Student: What surface does this minibinder cover on its target, nodulation protein S (NodS) from Burkholderiales?

The target sequence is: MMASLAAAPSPDREGGGERYFDGIYAQDDDPYGLRTRWYERRKRDVLLAALPRPRFRRAFEPGCGAAELSDALAARCDMLMCSDFHPRAVETARARLAHHDHVQVAQRVIPQEWPQAERFDLIVLSEVGYFLSRIDVARVAHCCAATLAADGVLVACDWRPDFEGRCTSTAEVHRVLEGLGLYQVVRHEEDDFLLHVWQRDHRSVAQQEGVR

The 68-residue starting binder is: MLTEQAKKVIEKNKEKFEEIFEKYGLKEEDLKLQSEDDEYVIFLARNGKSGVEIFFDKDGDFVEVIEA

Backbone model:
């Protein structure tokens, strides 16, 4: 099974990312079975459980796709900003998220249209990094560091197997993000996906809660 | 350890590396080959204060510096 849909490959790298997703969306609104497959539901539940706080003030999820994760994240955020580069994905996400008054969906090509003036205490990079060129991964990592709040949390969750249309390996995406120097509070590795959670606070969840 | 391609990139771009080192307060000993692939030759230069990734294309021409 192909990895989850992704948002924002650079449109000028070979053009492959946009053309790849145009073909996929022409055939199916949910081509990866994101609503029904246990694998996808479980991966979302793992990501949500890995978040070190129950609630965030302002979160950003670029590459939201059909917004299955965004819909679940909305319960954990005072405000959630979602984006995707593909207009079909944005249309689908707006429809799914319409009942959430605190969720905004916009079409954005990252890193070029990263919301630089915003500050986020949660940034979620789910299934987006490996669609970016290596240089755009570096640019996105810099954008994350520049817009992450003082108590911010960065999450990356990415399919590990290779597939047609991948630009950058998941290992390389996560290595670049690790290079930001944030405290890594979660390392969750499975054969099929890699999930890392970083934060600016250097205390573990148990330390923050006074459990130790 | 530097590959032959990485050595050629450094030799070709001595002035660019000097500009980058001066701008970010880095030295030649801070420089490492980060990776090479079909598209880029990538160096990392880092000390305790600053860090950058430096991108060159396969022809050895400078592309971009990105703060790490």
């Amino acid at each position: 099974m192909m990895a989850s849909l992704a948002a924002a490959p650079s449109p000028d790298r070979e053009g492959g990312g946009e053309r790849y997703f145009d073909g996929i969306y022409a055939q199916d609104d949910d081509p990866y079975g994101l609503r029904t497959r246990w694998y996808e539901r479980r991966k979302r539940d793992v990501l949500l459980a890995a978040l070190p706080r129950p609630r965030f003030r302002r979160a950003f999820e670029p590459g939201c796709g059909a917004a299955e994760l965004s819909d679940a994240l909305a319960a954990r955020c005072d405000m959630l900003m979602c984006s995707d580069f593909h207009p079909r994905a944005v249309e689908t996400a707006r429809a799914r998220l319409a009942h959430h008054d605190h969720v905004q969906v916009a079409q954005r090509v990252i890193p070029q249209e990263w919301p630089q003036a915003e500050r986020f205490d949660l940034i979620v990079l789910s299934e987006v990094g490996y669609f970016l060129s290596r240089i755009d991964v570096a640019r996105v990592a810099h954008c994350c560091a520049a817009t992450l709040a003082a108590d911010g949390v960065l999450v990356a969750c990415d399919w590990r197997p290779d597939f047609e249309g991948r630009c950058t390996s998941t290992a390389e995406v996560h290595r670049v993000l690790e290079g930001l120097g944030l405290y890594q509070v979660v390392r969750h590795e499975e054969d099929d996906f890699l999930l890392h959670v970083w934060q600016r606070d250097h205390r573990s969840v148990a330390q923050q809660e006074g459990v130790r | 350890m530097l590959t032959e391609q990485a050595k050629k990139v450094i030799e070709k771009n001595k002035e660019k590396f000097e500009e980058i080192f001066e701008k970010y307060g880095l030295k030649e000993e801070d420089l490492k080959l980060q990776s090479e692939d079909d598209e880029y030759v990538i160096f990392l230069a880092r000390n305790g204060k600053s860090g950058v990734e430096i991108f060159f294309d396969k022809d050895g021409d400078f592309v971009e510096v990105i703060e790490a």

Tutor: It lays its strands across a mostly helical surface, formed by target residues Arg134, Ile135, Ala138, Arg139 and His142 and by a second stretch around Arg175. All structures and binding outcomes here come from computation, and nothing is measured.

Student: What does I42Q do, on the binder's second strand?

Tutor: It is predicted to stabilize the complex and becomes the current lead. Ile42 rests against target Arg134, whereas glutamine hydrogen-bonds to both Arg134 and Glu172, so a polar group probably suits this charged patch. Nearby, binder Asp37 gains a salt bridge to Arg134 while binder Glu53 loses its own.

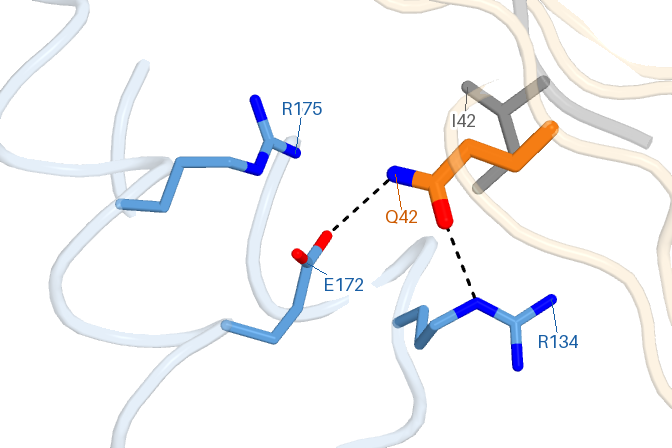
I42Q beside target Arg134, Glu172 and Arg175, with the old side chain gray, the new one orange and target residues blue. Here and below, any dashes link polar atoms that lie close in one sampled model; the text counts only contacts that most of the models share.

Student: And V63S, on the fourth strand?

Tutor: That is predicted to destabilize the complex severely. Val63 only grazes target Ile135, yet the serine variant has no reliable bound position. The contacts don't explain this, though valine may support the binder's own sheet.

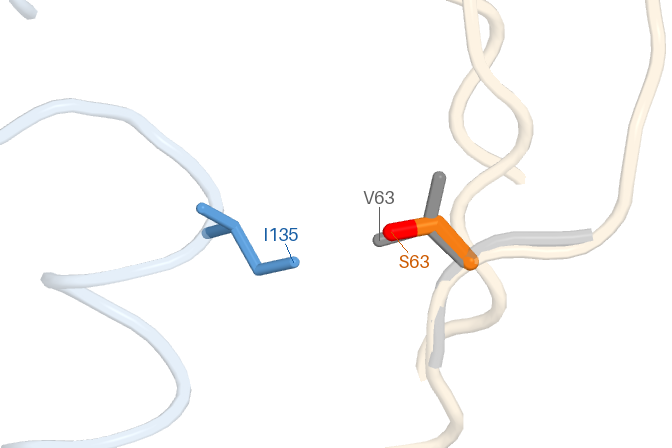
V63S laid onto the earlier design's pose, near target Ile135.

Student: What about E53F, on the third strand?

Tutor: This substitution is predicted to stabilize the complex, and it joins I42Q in the current lead. Glu53 pairs with target Arg175 but lies near the like-charged Glu172. Phenylalanine instead covers target Ala138, Ala141, Val176 and Gly179, whose small or nonpolar groups plausibly make a good seat for a ring. Binder Gln34 and Arg46 also gain hydrogen bonds to the target backbone, although Gln34 loses one to Glu172.

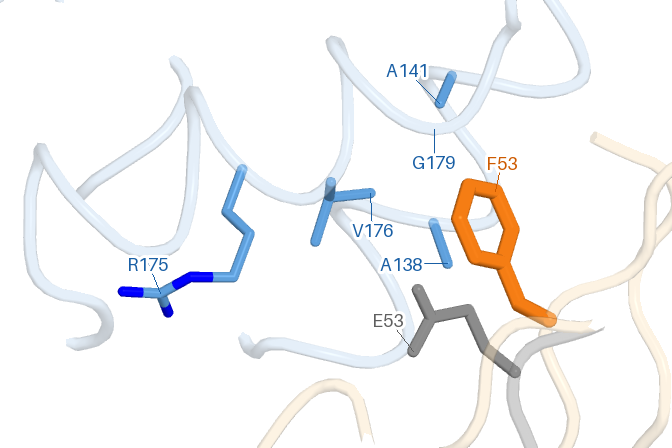
E53F with target Ala138, Ala141, Arg175, Val176 and Gly179.

Student: How does I66T fare, on the fourth strand?

Tutor: A large destabilization is predicted. Ile66 lies against target Ala138, Arg139 and His142, and with threonine the binder cannot be placed with confidence. Threonine keeps the branched shape but is smaller and more polar, so the missing nonpolar surface is a likely cause.

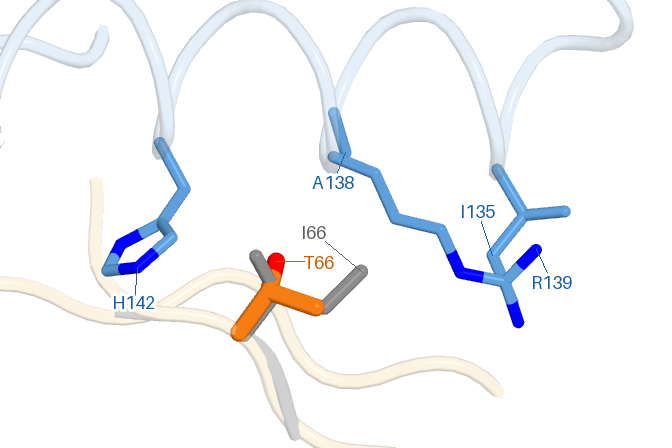
I66T laid onto the earlier design's pose, with target Ile135, Ala138, Arg139 and His142.

Student: What happens with Y40I, on the second strand?

Tutor: Predicted stability is about the same, so Tyr40 stays. Both side chains lean on target Ile135, which suggests that this contact doesn't need an aromatic ring.

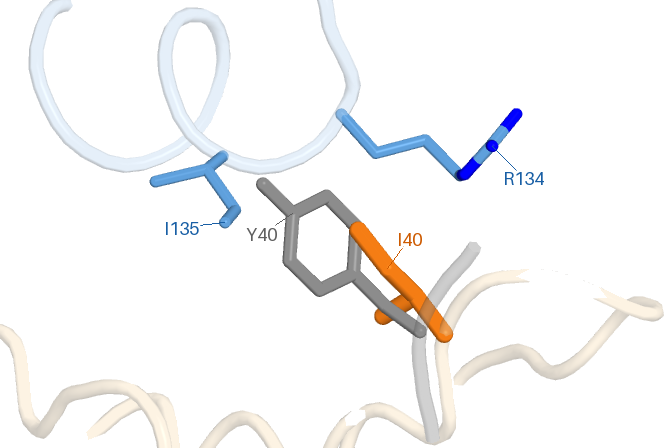
Y40I beside target Arg134 and Ile135.

Student: And E36Y, on the first strand?

Tutor: It is predicted to leave stability essentially unchanged and isn't kept. Glutamate and tyrosine each just brush target Arg134, so their different chemistry probably has little to act on.

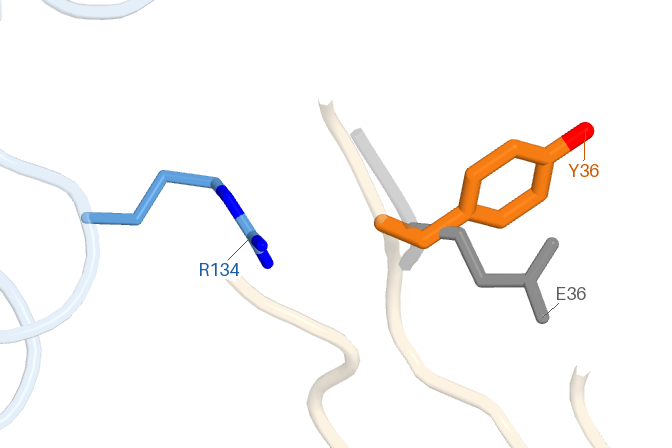
E36Y near target Arg134.

Student: Back at binder position 42, what does Q42K do?

Tutor: The prediction is neutral, and Gln42 remains. In the current lead, glutamine simply rests against target Arg134, while lysine forms a salt bridge with target Glu172. Either polar residue seems acceptable. An added salt bridge need not bring a net gain, perhaps because charged groups give up water to pair.

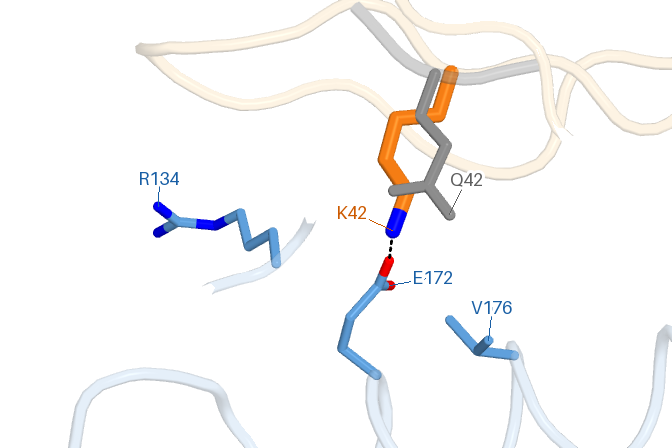
Q42K with target Arg134, Glu172 and Val176.

Student: How about F53Y?

Tutor: The complex is predicted to be about as stable, so Phe53 stays. Tyrosine still covers target Ala138, Ala141 and Val176, and trades the Gly179 contact for a hydrogen bond to the backbone of Val176. The shared ring appears to be what matters.

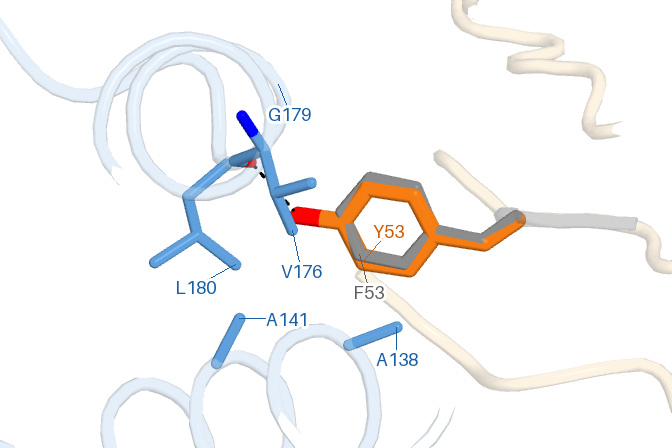
F53Y with target Ala138, Ala141, Val176, Gly179 and Leu180.

Student: What comes of E64W, on the fourth strand?

Tutor: It is predicted to destabilize the complex greatly. Glu64 touches target Ile135 and forms a salt bridge with Arg139, while the variant has no dependable docking arrangement. Losing the charge pair may be responsible, and tryptophan's bulk could add to the cost.

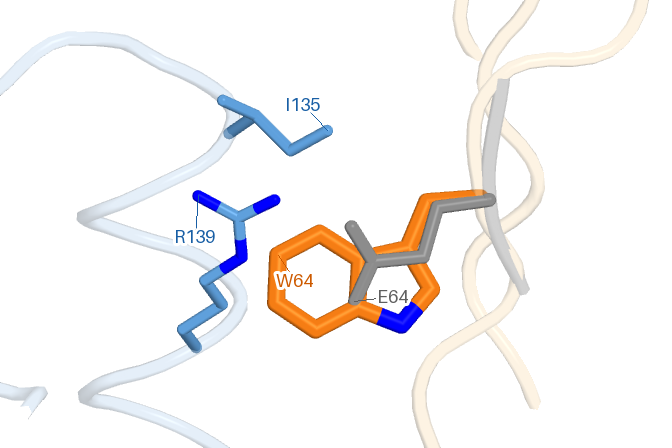
E64W laid onto the earlier design's pose, with target Ile135 and Arg139.

Student: And I66Q?

Tutor: Glutamine is predicted to destabilize the complex sharply. Isoleucine's fit against target Ala138, Arg139 and His142 gives way to an uncertain placement. Since a short and a longer polar residue both fare badly, this position probably needs nonpolar character.

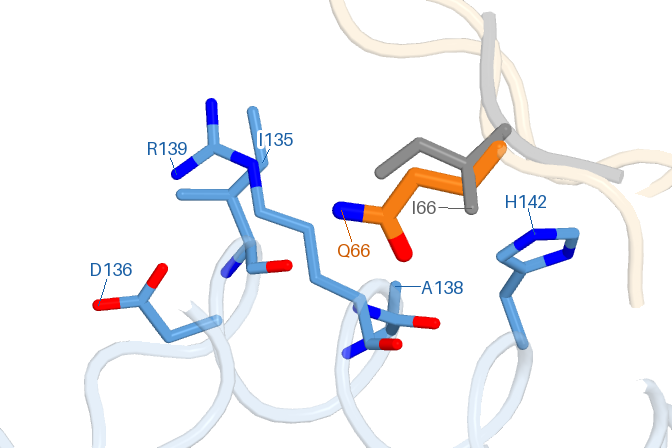
I66Q laid onto the earlier design's pose, with target Ile135, Asp136, Ala138, Arg139 and His142.

Student: What does A68M do, at the binder's C-terminus?

Tutor: Little change in stability is predicted, and Ala68 stays. Alanine hardly reaches the target, whereas methionine contacts target Gly179 and Leu180 and makes a backbone hydrogen bond to His142. However, binder Arg46 loses its hydrogen bond to Leu180 and binder Ile66 its contact with His142, so gains and losses may cancel.

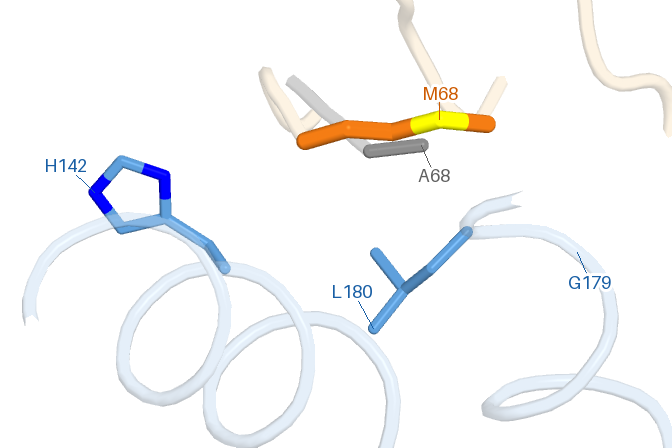
A68M with target His142, Gly179 and Leu180.

Student: How does L44S turn out, on the second strand?

Tutor: The variant is predicted to be far less stable as a complex. Leu44 sits against target Gly179, and serine makes no consistent target contact. Glycine has no side chain, so the binder probably has to supply the bulk that fills this space.

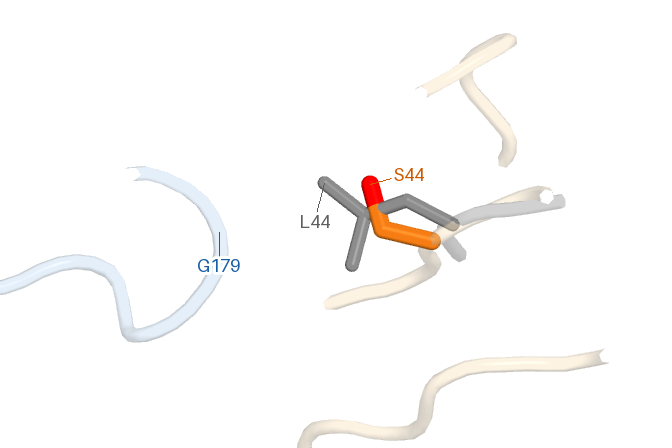
L44S near target Gly179.

Student: What about Q34L, on the first strand?

Tutor: Leucine is predicted to stabilize the complex, and the current lead now carries Q34L/I42Q/E53F. Gln34 lies against target Arg175 and hydrogen-bonds to its backbone. Leucine gives up that bond but touches both Arg175 and Val176, so the added nonpolar contact seems to be worth more.

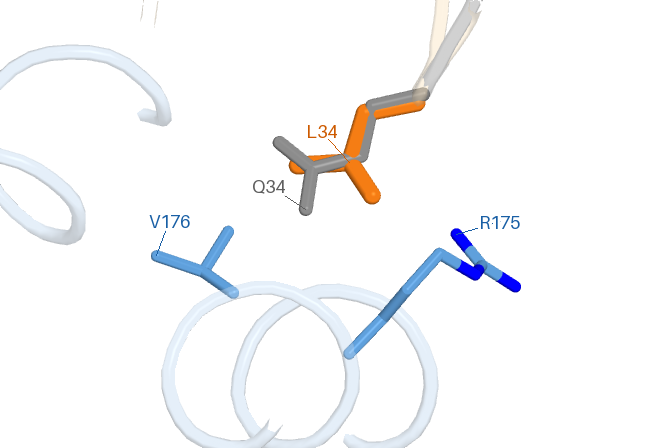
Q34L beside target Arg175 and Val176.

Student: And Y40S?

Tutor: Predicted stability holds roughly level, so the substitution isn't carried forward. Tyrosine's contact with target Ile135 is replaced by side-chain and backbone hydrogen bonds to Arg134, and binder Ser35 gains a contact with target Glu172. This position can apparently serve in either a nonpolar or a polar role.

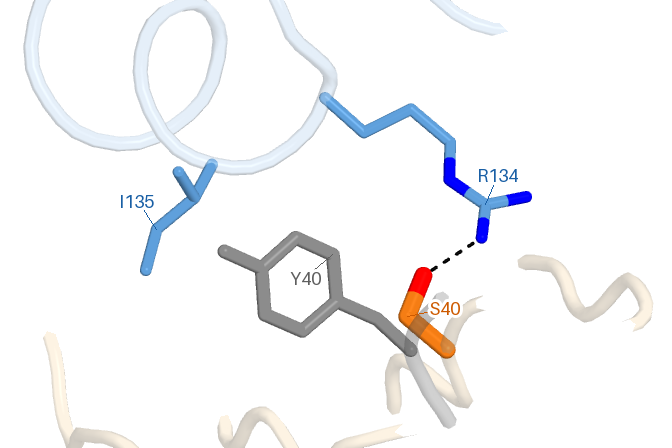
Y40S beside target Arg134 and Ile135.

Student: What is the effect of L44K?

Tutor: It is predicted to destabilize the complex strongly. Lysine only skims target Gly179, where leucine fits closely. Taken with the serine variant, this suggests that length alone is insufficient and that the site needs nonpolar bulk.

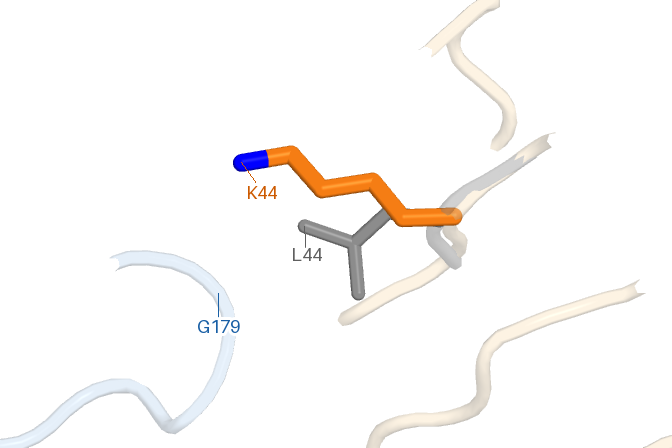
L44K near target Gly179.

Student: And E64K?

Tutor: Here the prediction is a severe destabilization, with no trustworthy bound position. Glutamate's contact with target Ile135 comes with a salt bridge to Arg139, and lysine would face that arginine with a like charge. Tryptophan and lysine both remove the negative charge, making its loss the likeliest common cause.

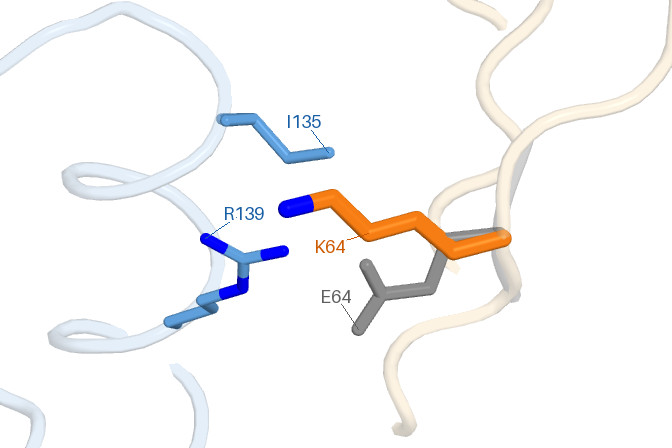
E64K laid onto the earlier design's pose, with target Ile135 and Arg139.

Student: Which design comes out best overall?

Tutor: Q34L/I42Q/E53F, which is predicted to form a far more stable complex than the starting binder and has a confidently modelled interface.

Its sequence is: MLTEQAKKVIEKNKEKFEEIFEKYGLKEEDLKLLSEDDEYVQFLARNGKSGVFIFFDKDGDFVEVIEA

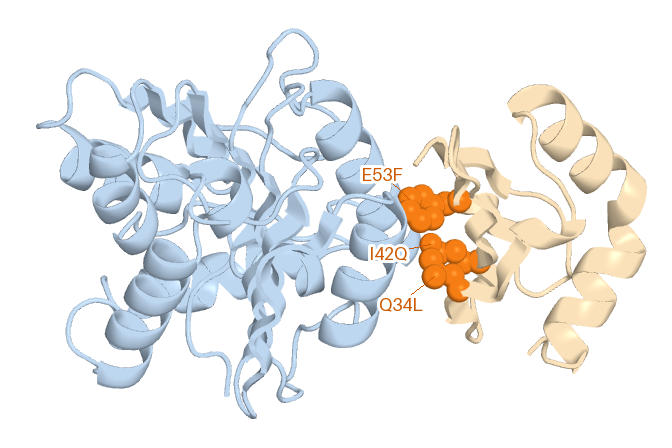
The whole final complex, with the target pale blue, the binder pale orange and the side chains that differ from the start as orange spheres.

Student: So what does this target want from a binder?

Tutor: The predictions favor nonpolar side chains over the target's helices. That means an aromatic ring at binder position 53 against target Ala138, Ala141 and Val176, leucine at 34 against Arg175 and Val176, leucine at 44 over Gly179, and isoleucine at 66 against Ala138, Arg139 and His142. Binder Phe55 also covers target Arg134, Ile135 and Ala138, though no variant tests it.

Around these, they favor glutamate at binder position 64, facing target Arg139, and a polar residue such as glutamine or lysine at 42, near target Arg134 and Glu172. Binder positions 36, 40 and 68 tolerate the substitutions tried. The predictions argue against polar residues at 44 or 66, glutamate at 53, giving up the acid at 64, and serine in place of Val63, even though that valine scarcely meets the target.